The starting design is a 118-residue nanobody that sits against an archaeal lipoate--protein ligase, using all three CDR loops and part of its framework. The target sequence may be just one domain of the enzyme.

Target: MRTITHVYKPKDGKMIRVILALDNGKISKVVFAGDFFIDPPEKIKELENTLNGKGIEEALHLIETLLGEKVNLIGCSIEDFKKALHEAYTKSRA

Starting nanobody: EVQLQESGGGLVQAGGSLRLSCAASGSISGSDITGWYRQAPGKQREVVAVIFLDGDTYYVDSVKGRFTISRDNAKNTVYLQMNSLKPEDTAVYYCNVRSSRDTGHAEWGKGTLVTVSS

Backbone model:
């Protein structure tokens, strides 16, 4: 299992670091770290766990759903998370 | 292990001021982002203010212009200056610290009570 690290820096936002591993084209491990602020902080682990076992298209939809309700995300946007994951996924397939 | 100690709470009349401190002891390597939260009895905890590593700040709308978050890196302390206090600011105030390397894990203080009377 190969793990890659990708850093995405939005122009007007805080850095997002994605650590990604795929198994048969599906996420087997994903970590989101970076200089953004998320409340509640536990939401990041919930997202990471939920994305486990998912393909990229479903994962991008789940990011929007899980971060779009009852979450304060400060310093970056939901779209920044989606772009960070998509770029990491593309990099891991190369 | 990081330990956080809030202080500066107390009873104050409406219109008054308090300065909260969040002092960190032990190792703080990787601690990048500090937030102040508050929780009133029977209500959900809410973010009040955030200070990022680069010095950028965020405030919830209800405290903008009245509260100021600041950091003294030499003392490993983050402050919340609270001016023009209102009864609705009554809450237990908590600080937390999280690292940009592990944003899903935050260290929390035990809280300091702020009571604003009319």

Residues are numbered sequentially along each chain, not by an antibody scheme. All structures and outcomes here come from computation, and no affinity has been measured.

The target's F37 is surrounded by the binder's I33, Y37, V47, V50, F52 and R98. In CDR2, F52 and Y58 lie against target I74, while D54 and D56 form salt bridges with target K14. CDR3 runs along the target's F32 to I38 stretch and reaches the helix carrying P41 and K45. Each variant is built on the running best and compared with it, and all mutations are in the binder.

What does R101W do in CDR3?

Prediction: The modelled interaction gets weaker. Arginine only grazes target A33, whereas tryptophan rests against target R17. An aromatic ring can stack favorably on arginine, so the contacts alone do not explain the decline.

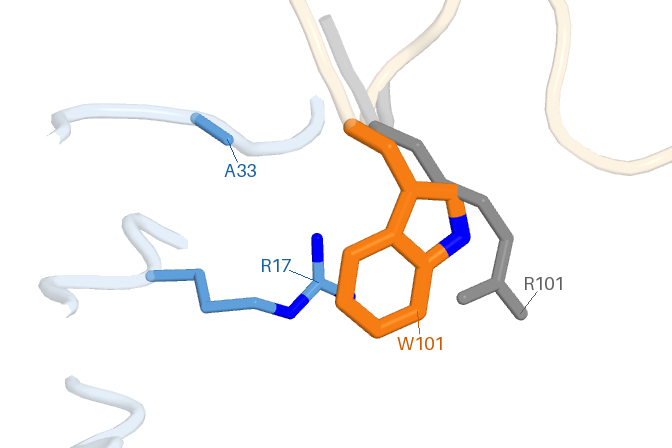
R101W near target R17 and A33, with the old side chain gray, the new one orange and target residues blue. Here and below, any dashes link polar atoms that lie close in one sampled model; a bond that most other predictions lack is treated as absent in the text.

How does F52G/D56Q/S100L/T103Y fare?

Prediction: The effect is strongly negative, and no reliable pose emerges. The variant removes F52's ring from target K14, F36, F37 and I74, neutralizes a partner of K14, and enlarges two CDR3 residues beside the target backbone. Any of these could contribute.

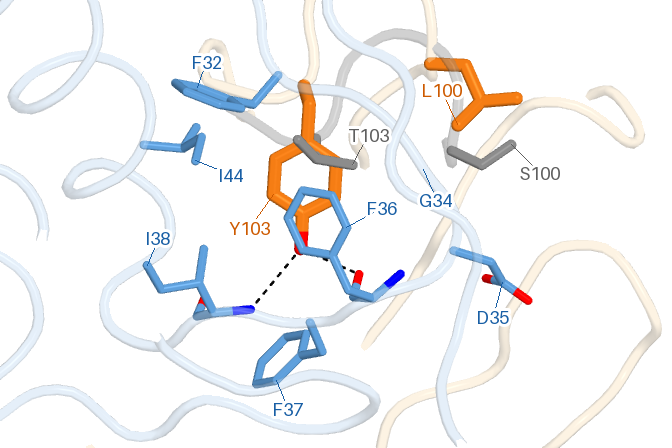
T103Y and S100L with target F32, G34, D35 and F36.

What about S100N alone?

Prediction: The modelled interaction gets stronger, and this becomes the running best. Asparagine keeps serine's packing and backbone hydrogen bond with target G34, and adds hydrogen bonds to target D35 and, through backbone, R17. Reaching more of the target while keeping the G34 pairing probably helps.

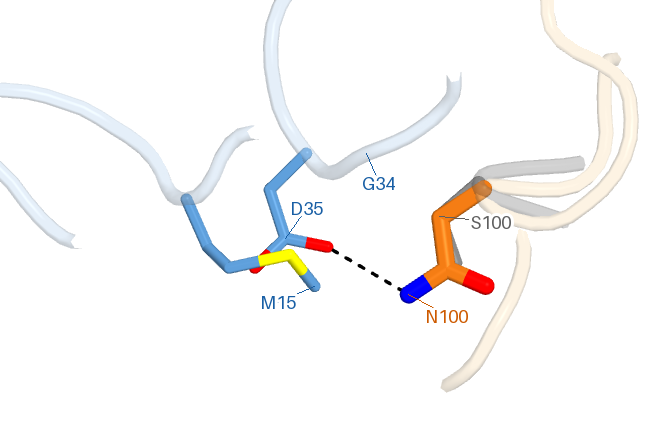
S100N with target M15, G34 and D35.

What happens with D54L in CDR2?

Prediction: The effect is negative. Aspartate forms a salt bridge with target K14, while leucine finds no lasting contact. Binder I33 gains packing on target F37, but that apparently cannot make up for the lost charge pair.

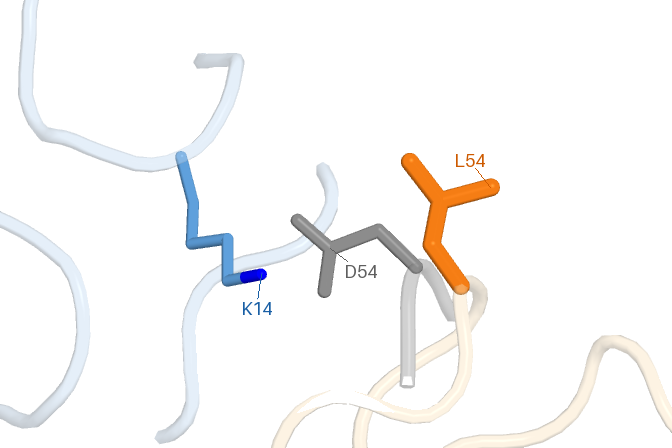
D54L beside target K14.

How does the interface respond to F52E/Y58T/R98L/D102L?

Prediction: The modelled interaction gets much weaker, with no dependable pose. Both aromatic rings on target I74 disappear, along with the arginine that bonds to target I38's backbone and the aspartate paired with target K45. Their separate costs are unknown.

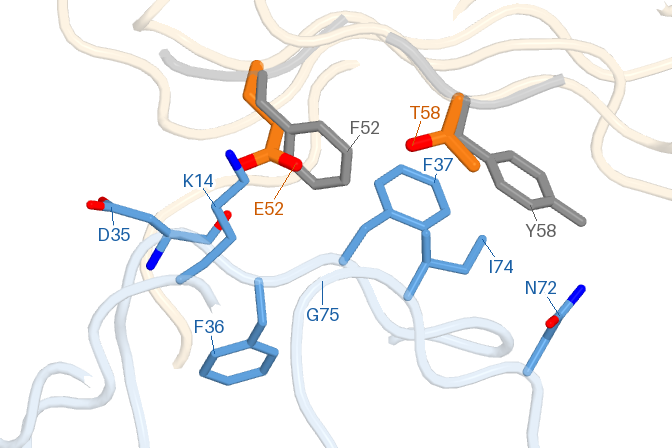
F52E and Y58T laid onto the earlier pose, near target K14, F36, F37 and I74.

What comes of changing CDR3 with N96Q/T103I/G104R/A106K?

Prediction: The net effect is negative. R104 gains a salt bridge to target E48, K106 packs on target P41, and Q96 makes only glancing contacts. I103 lies against target F36 and I44 but lacks threonine's hydrogen bond to F32. Binder R98 also leaves P41, and D102 loses its bridge to target K45, so the new contacts may cost too many existing ones.

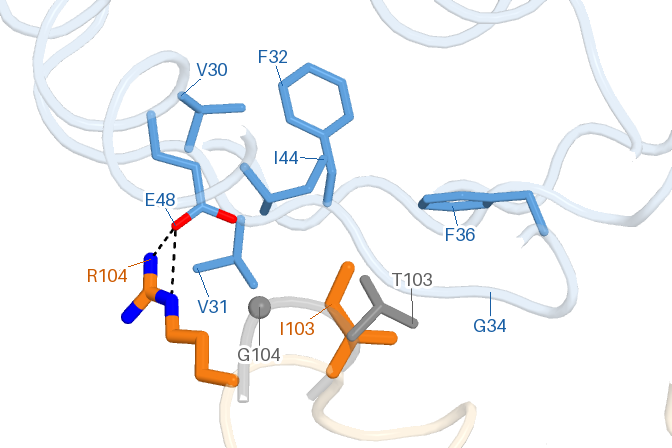
T103I and G104R with target F32, F36, I44 and E48.

What is the effect of Y58I in CDR2?

Prediction: It is strongly negative. Isoleucine still touches target I74, as tyrosine does, but binder V47 loses contact with target D39. A short, branched side chain may be a poor substitute for a broad ring here, even though both suit a hydrophobic partner.

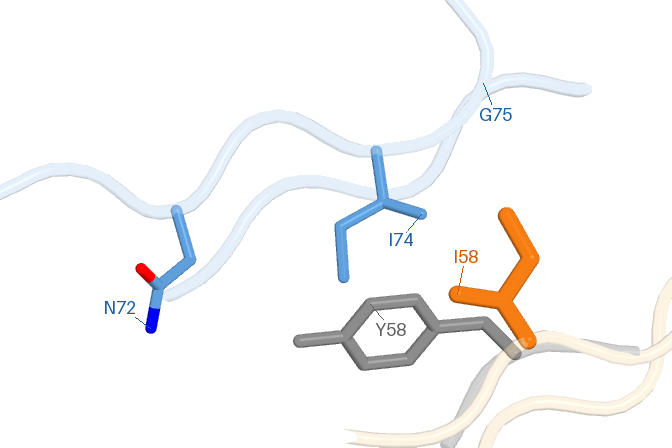
Y58I with target N72, I74 and G75.

And T103P in CDR3?

Prediction: The modelled interaction gets stronger, so P103 joins N100 in the running best. Proline keeps the packing on target A33 and F36, although the hydrogen bond to target F32's backbone goes, as does N100's bond to target R17. The contacts do not explain the gain, but proline may stiffen the loop in a suitable shape.

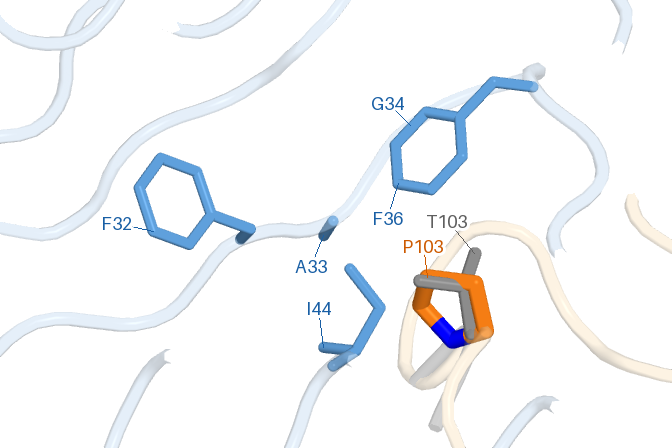
T103P with target F32, A33, F36 and I44.

What does one extra carbon do in V50I?

Prediction: The modelled interaction weakens sharply. Valine packs on target F37, and isoleucine touches both F37 and I74. Despite that added contact, the larger side chain may crowd a tightly fitted part of the interface.

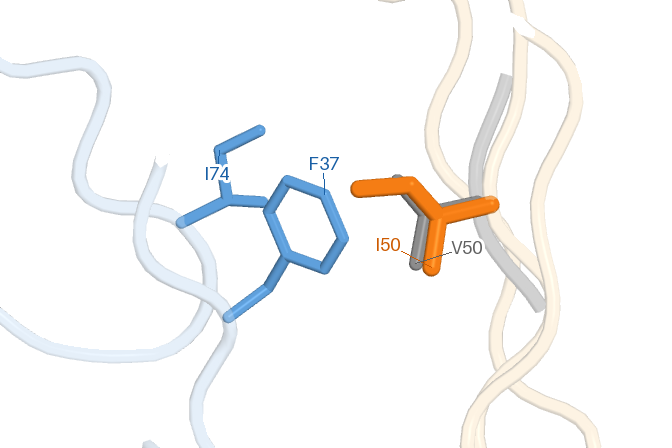
V50I with target F37 and I74.

How does Y58I behave with P103 present?

Prediction: The effect is again strongly negative. Contact with target I74 survives, and binder V47 again comes away from target D39. The preference for tyrosine over isoleucine holds with either version of CDR3.

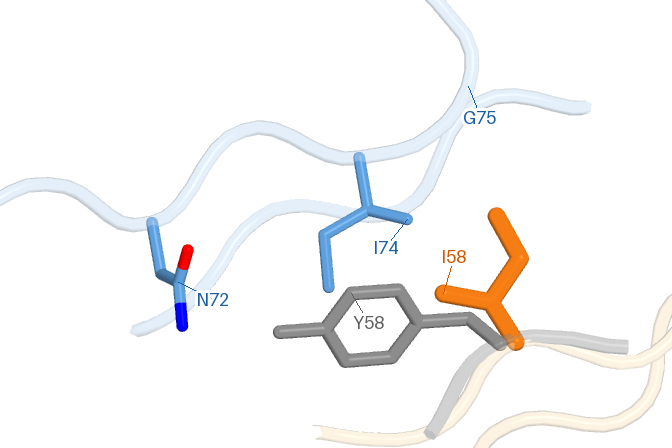
Y58I alongside target N72, I74 and G75.

Where does S31D/F52L/L53S/R98G lead?

Prediction: The modelled interaction gets far weaker, and the pose shifts. L52 keeps target K14 and F37 but loses F36 and I74, while G98 gives up all of arginine's contacts. S53 gains a hydrogen bond to target D35, binder W108 meets target P41, and D31 stays unengaged. Binder I33 loses its packing on D35, and the framework loosens around target D39. Shrinking two central side chains is a plausible cause, though neither change is isolated.

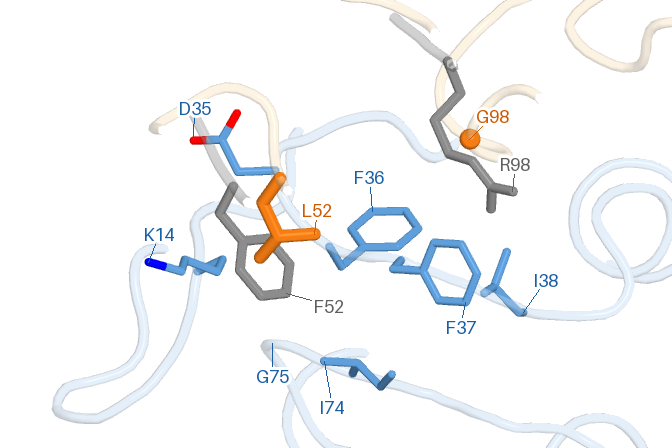
F52L and R98G with target K14, F36, F37, I38 and I74.

What follows from A106L in CDR3?

Prediction: A large negative effect. Alanine sits against target P41, whereas leucine merely brushes target F37. Binder R98 loses P41 too, V47 moves from F37 to target I74, and F52 picks up target D35. The extra bulk seems to disturb how the whole face seats.

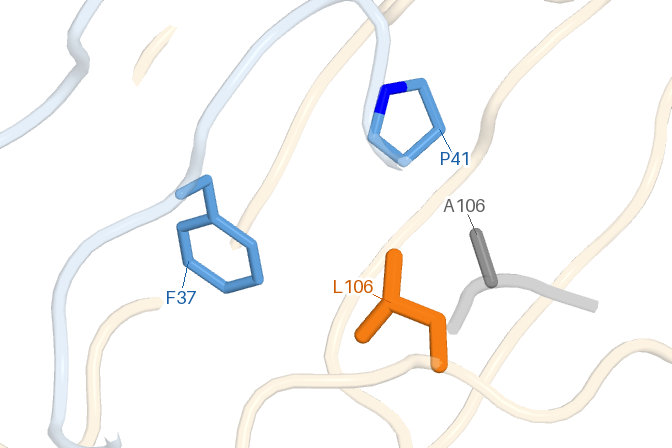
A106L with target F37 and P41.

What does proline do in N100P?

Prediction: The modelled interaction is essentially unchanged, and N100 stays. Proline keeps the backbone bond to target G34 and the packing on G34 and D35, but loses the hydrogen bond to D35. Filling this spot may therefore matter more than that particular bond.

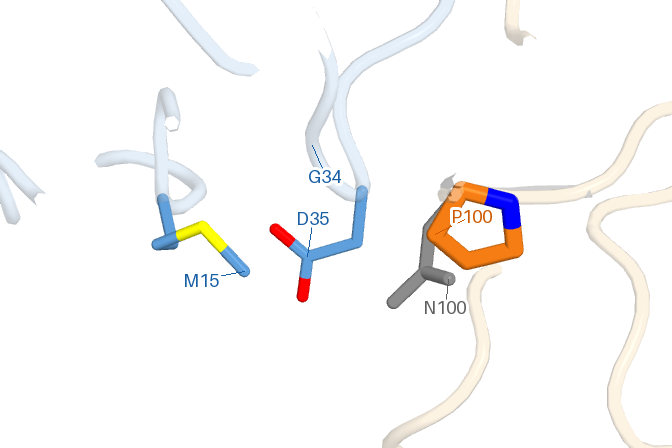
N100P with target M15, G34 and D35.

How does G30S/F52L/R98I/N100A turn out?

Prediction: The effect is heavily negative. L52 loses target F37 and I74, I98 keeps its packing but lacks the bond to target I38, and A100 retains only the backbone bond to target G34. S30 makes no lasting contact. Binder I33, V50 and L53 gain contacts with target F36, I74 and D35, respectively, which apparently fail to compensate.

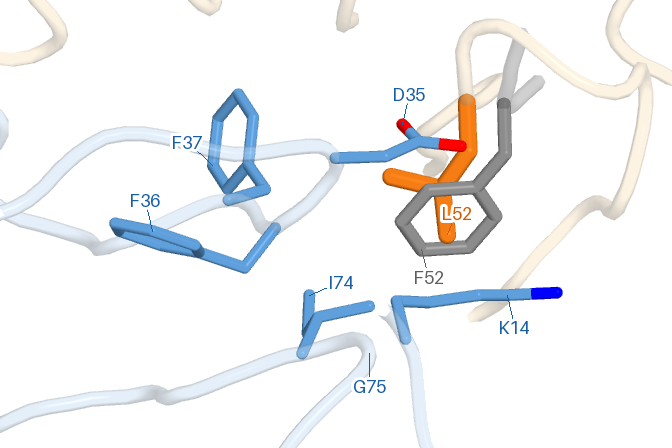
F52L with target K14, F36, F37 and I74.

What about F52G/D54G/D56Y/R98F?

Prediction: The modelled interaction gets much weaker, and the binder cannot be placed with confidence. Both acidic partners of target K14 are gone, as are F52's ring and the arginine that bonds to target I38. Aromatic rings at 56 and 98 do not rescue the combination.

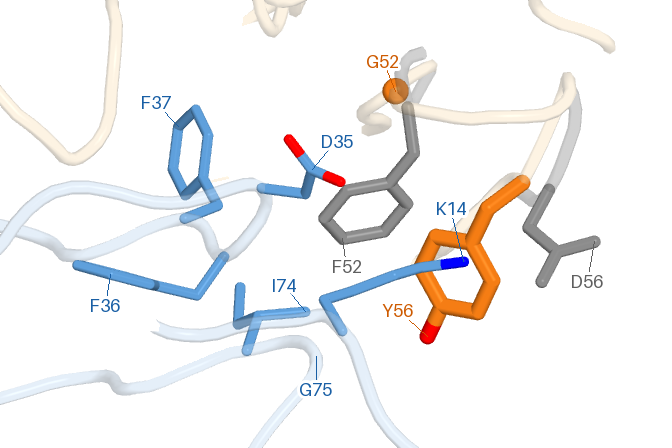
F52G and D56Y laid onto the earlier pose, near target K14, F36, F37 and I74.

What does I28L/D32N/L53N/G55D do across CDR1 and CDR2?

Prediction: The effect is positive, and all four mutations enter the running best. Leucine 53 hardly reaches target D35, whereas asparagine packs against it and forms a hydrogen bond, as suits an amide facing a carboxylate. The other three positions make no lasting target contact before or after. N53 is the visible gain, but its contribution is not isolated.

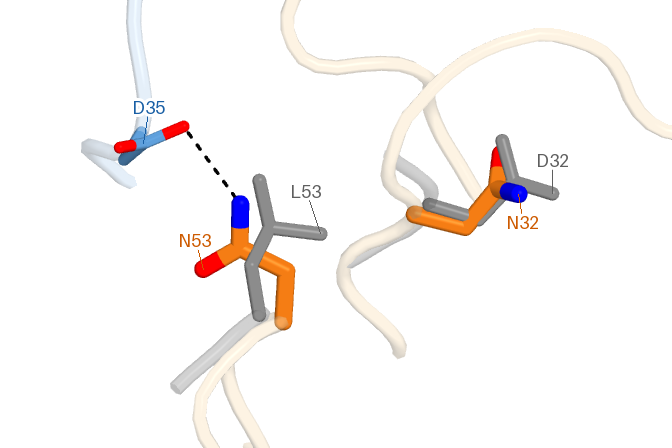
L53N and D32N with target D35.

How does G35D/V50T/R98Q/N100D fare?

Prediction: The effect is strongly negative, leaving no trustworthy pose. Binder positions 35, 50 and 98 all border target F37, where an added acid or hydroxyl may be hard to bury and glutamine has less reach than arginine. N100D also puts an acid beside target D35. These possible costs cannot be separated.

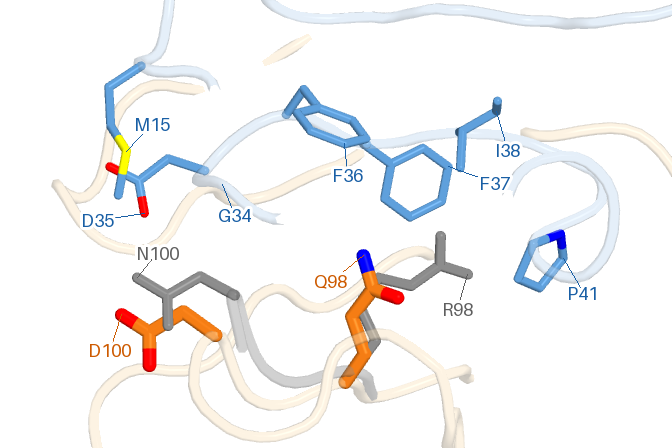
N100D and R98Q laid onto the earlier pose, near target G34, D35, F37, I38 and P41.

What happens with S99D in CDR3?

Prediction: The effect is about neutral, and S99 is kept. Neither side chain holds a steady contact with the target, which probably explains the tolerance. Binder I33 loses its packing on target F37 without an evident penalty.

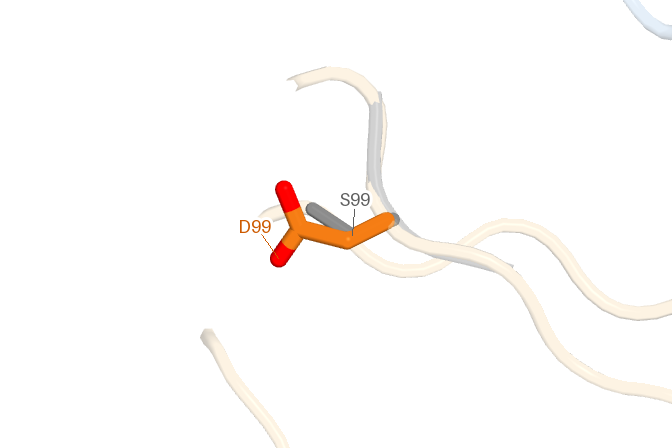
S99D, with no target residue close enough to draw.

And G30S by itself in CDR1?

Prediction: The modelled interaction stays about the same, so G30 remains. Neither glycine nor serine engages the target, and the loop seems to accommodate either.

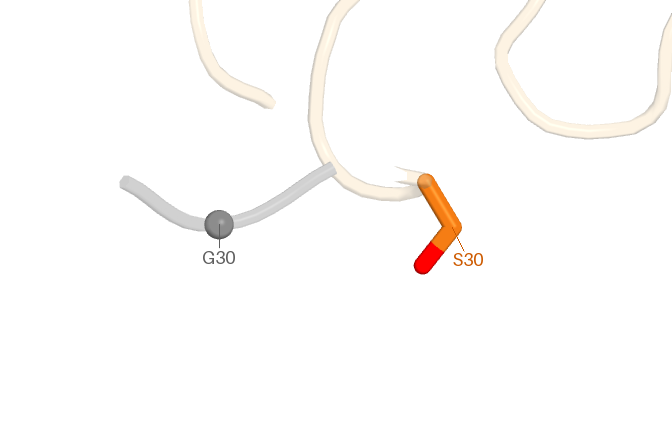
G30S, with the old binder laid onto the new pose and no target residue close enough to draw.

The best design overall carries I28L/D32N/L53N/G55D/S100N/T103P. Its modelled interaction is much stronger than the starting design's, and its interface is predicted with confidence.

Final nanobody: EVQLQESGGGLVQAGGSLRLSCAASGSLSGSNITGWYRQAPGKQREVVAVIFNDDDTYYVDSVKGRFTISRDNAKNTVYLQMNSLKPEDTAVYYCNVRSNRDPGHAEWGKGTLVTVSS

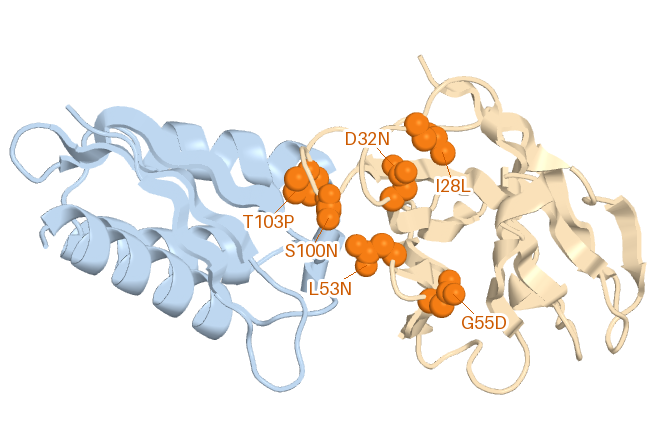
The final complex, with the target pale blue, the binder pale orange and side chains that differ from the start as orange spheres.

The predictions favor a close hydrophobic fit around target F37 and I74, with valine at binder position 50, phenylalanine at 52 and tyrosine at 58, plus a small alanine at 106 against target P41. R98 both packs and bonds to the target backbone. Every variant replacing F52 or R98 fares far worse, although neither is changed alone.

Around that core, they favor acids at binder positions 54 and 56 for target K14 and at 102 for target K45, with the clearest evidence at 54. Framework Y37 and R45 offer target D39 a hydrogen bond and a salt bridge. Asparagine or proline at 100 suits target G34 and D35, proline at 103 suits A33 and F36, and asparagine at 53 is a likely asset beside D35. The changes to avoid are extra bulk at 50 or 106, isoleucine at 58, tryptophan at 101, leucine at 54, and replacing several central contacts at once.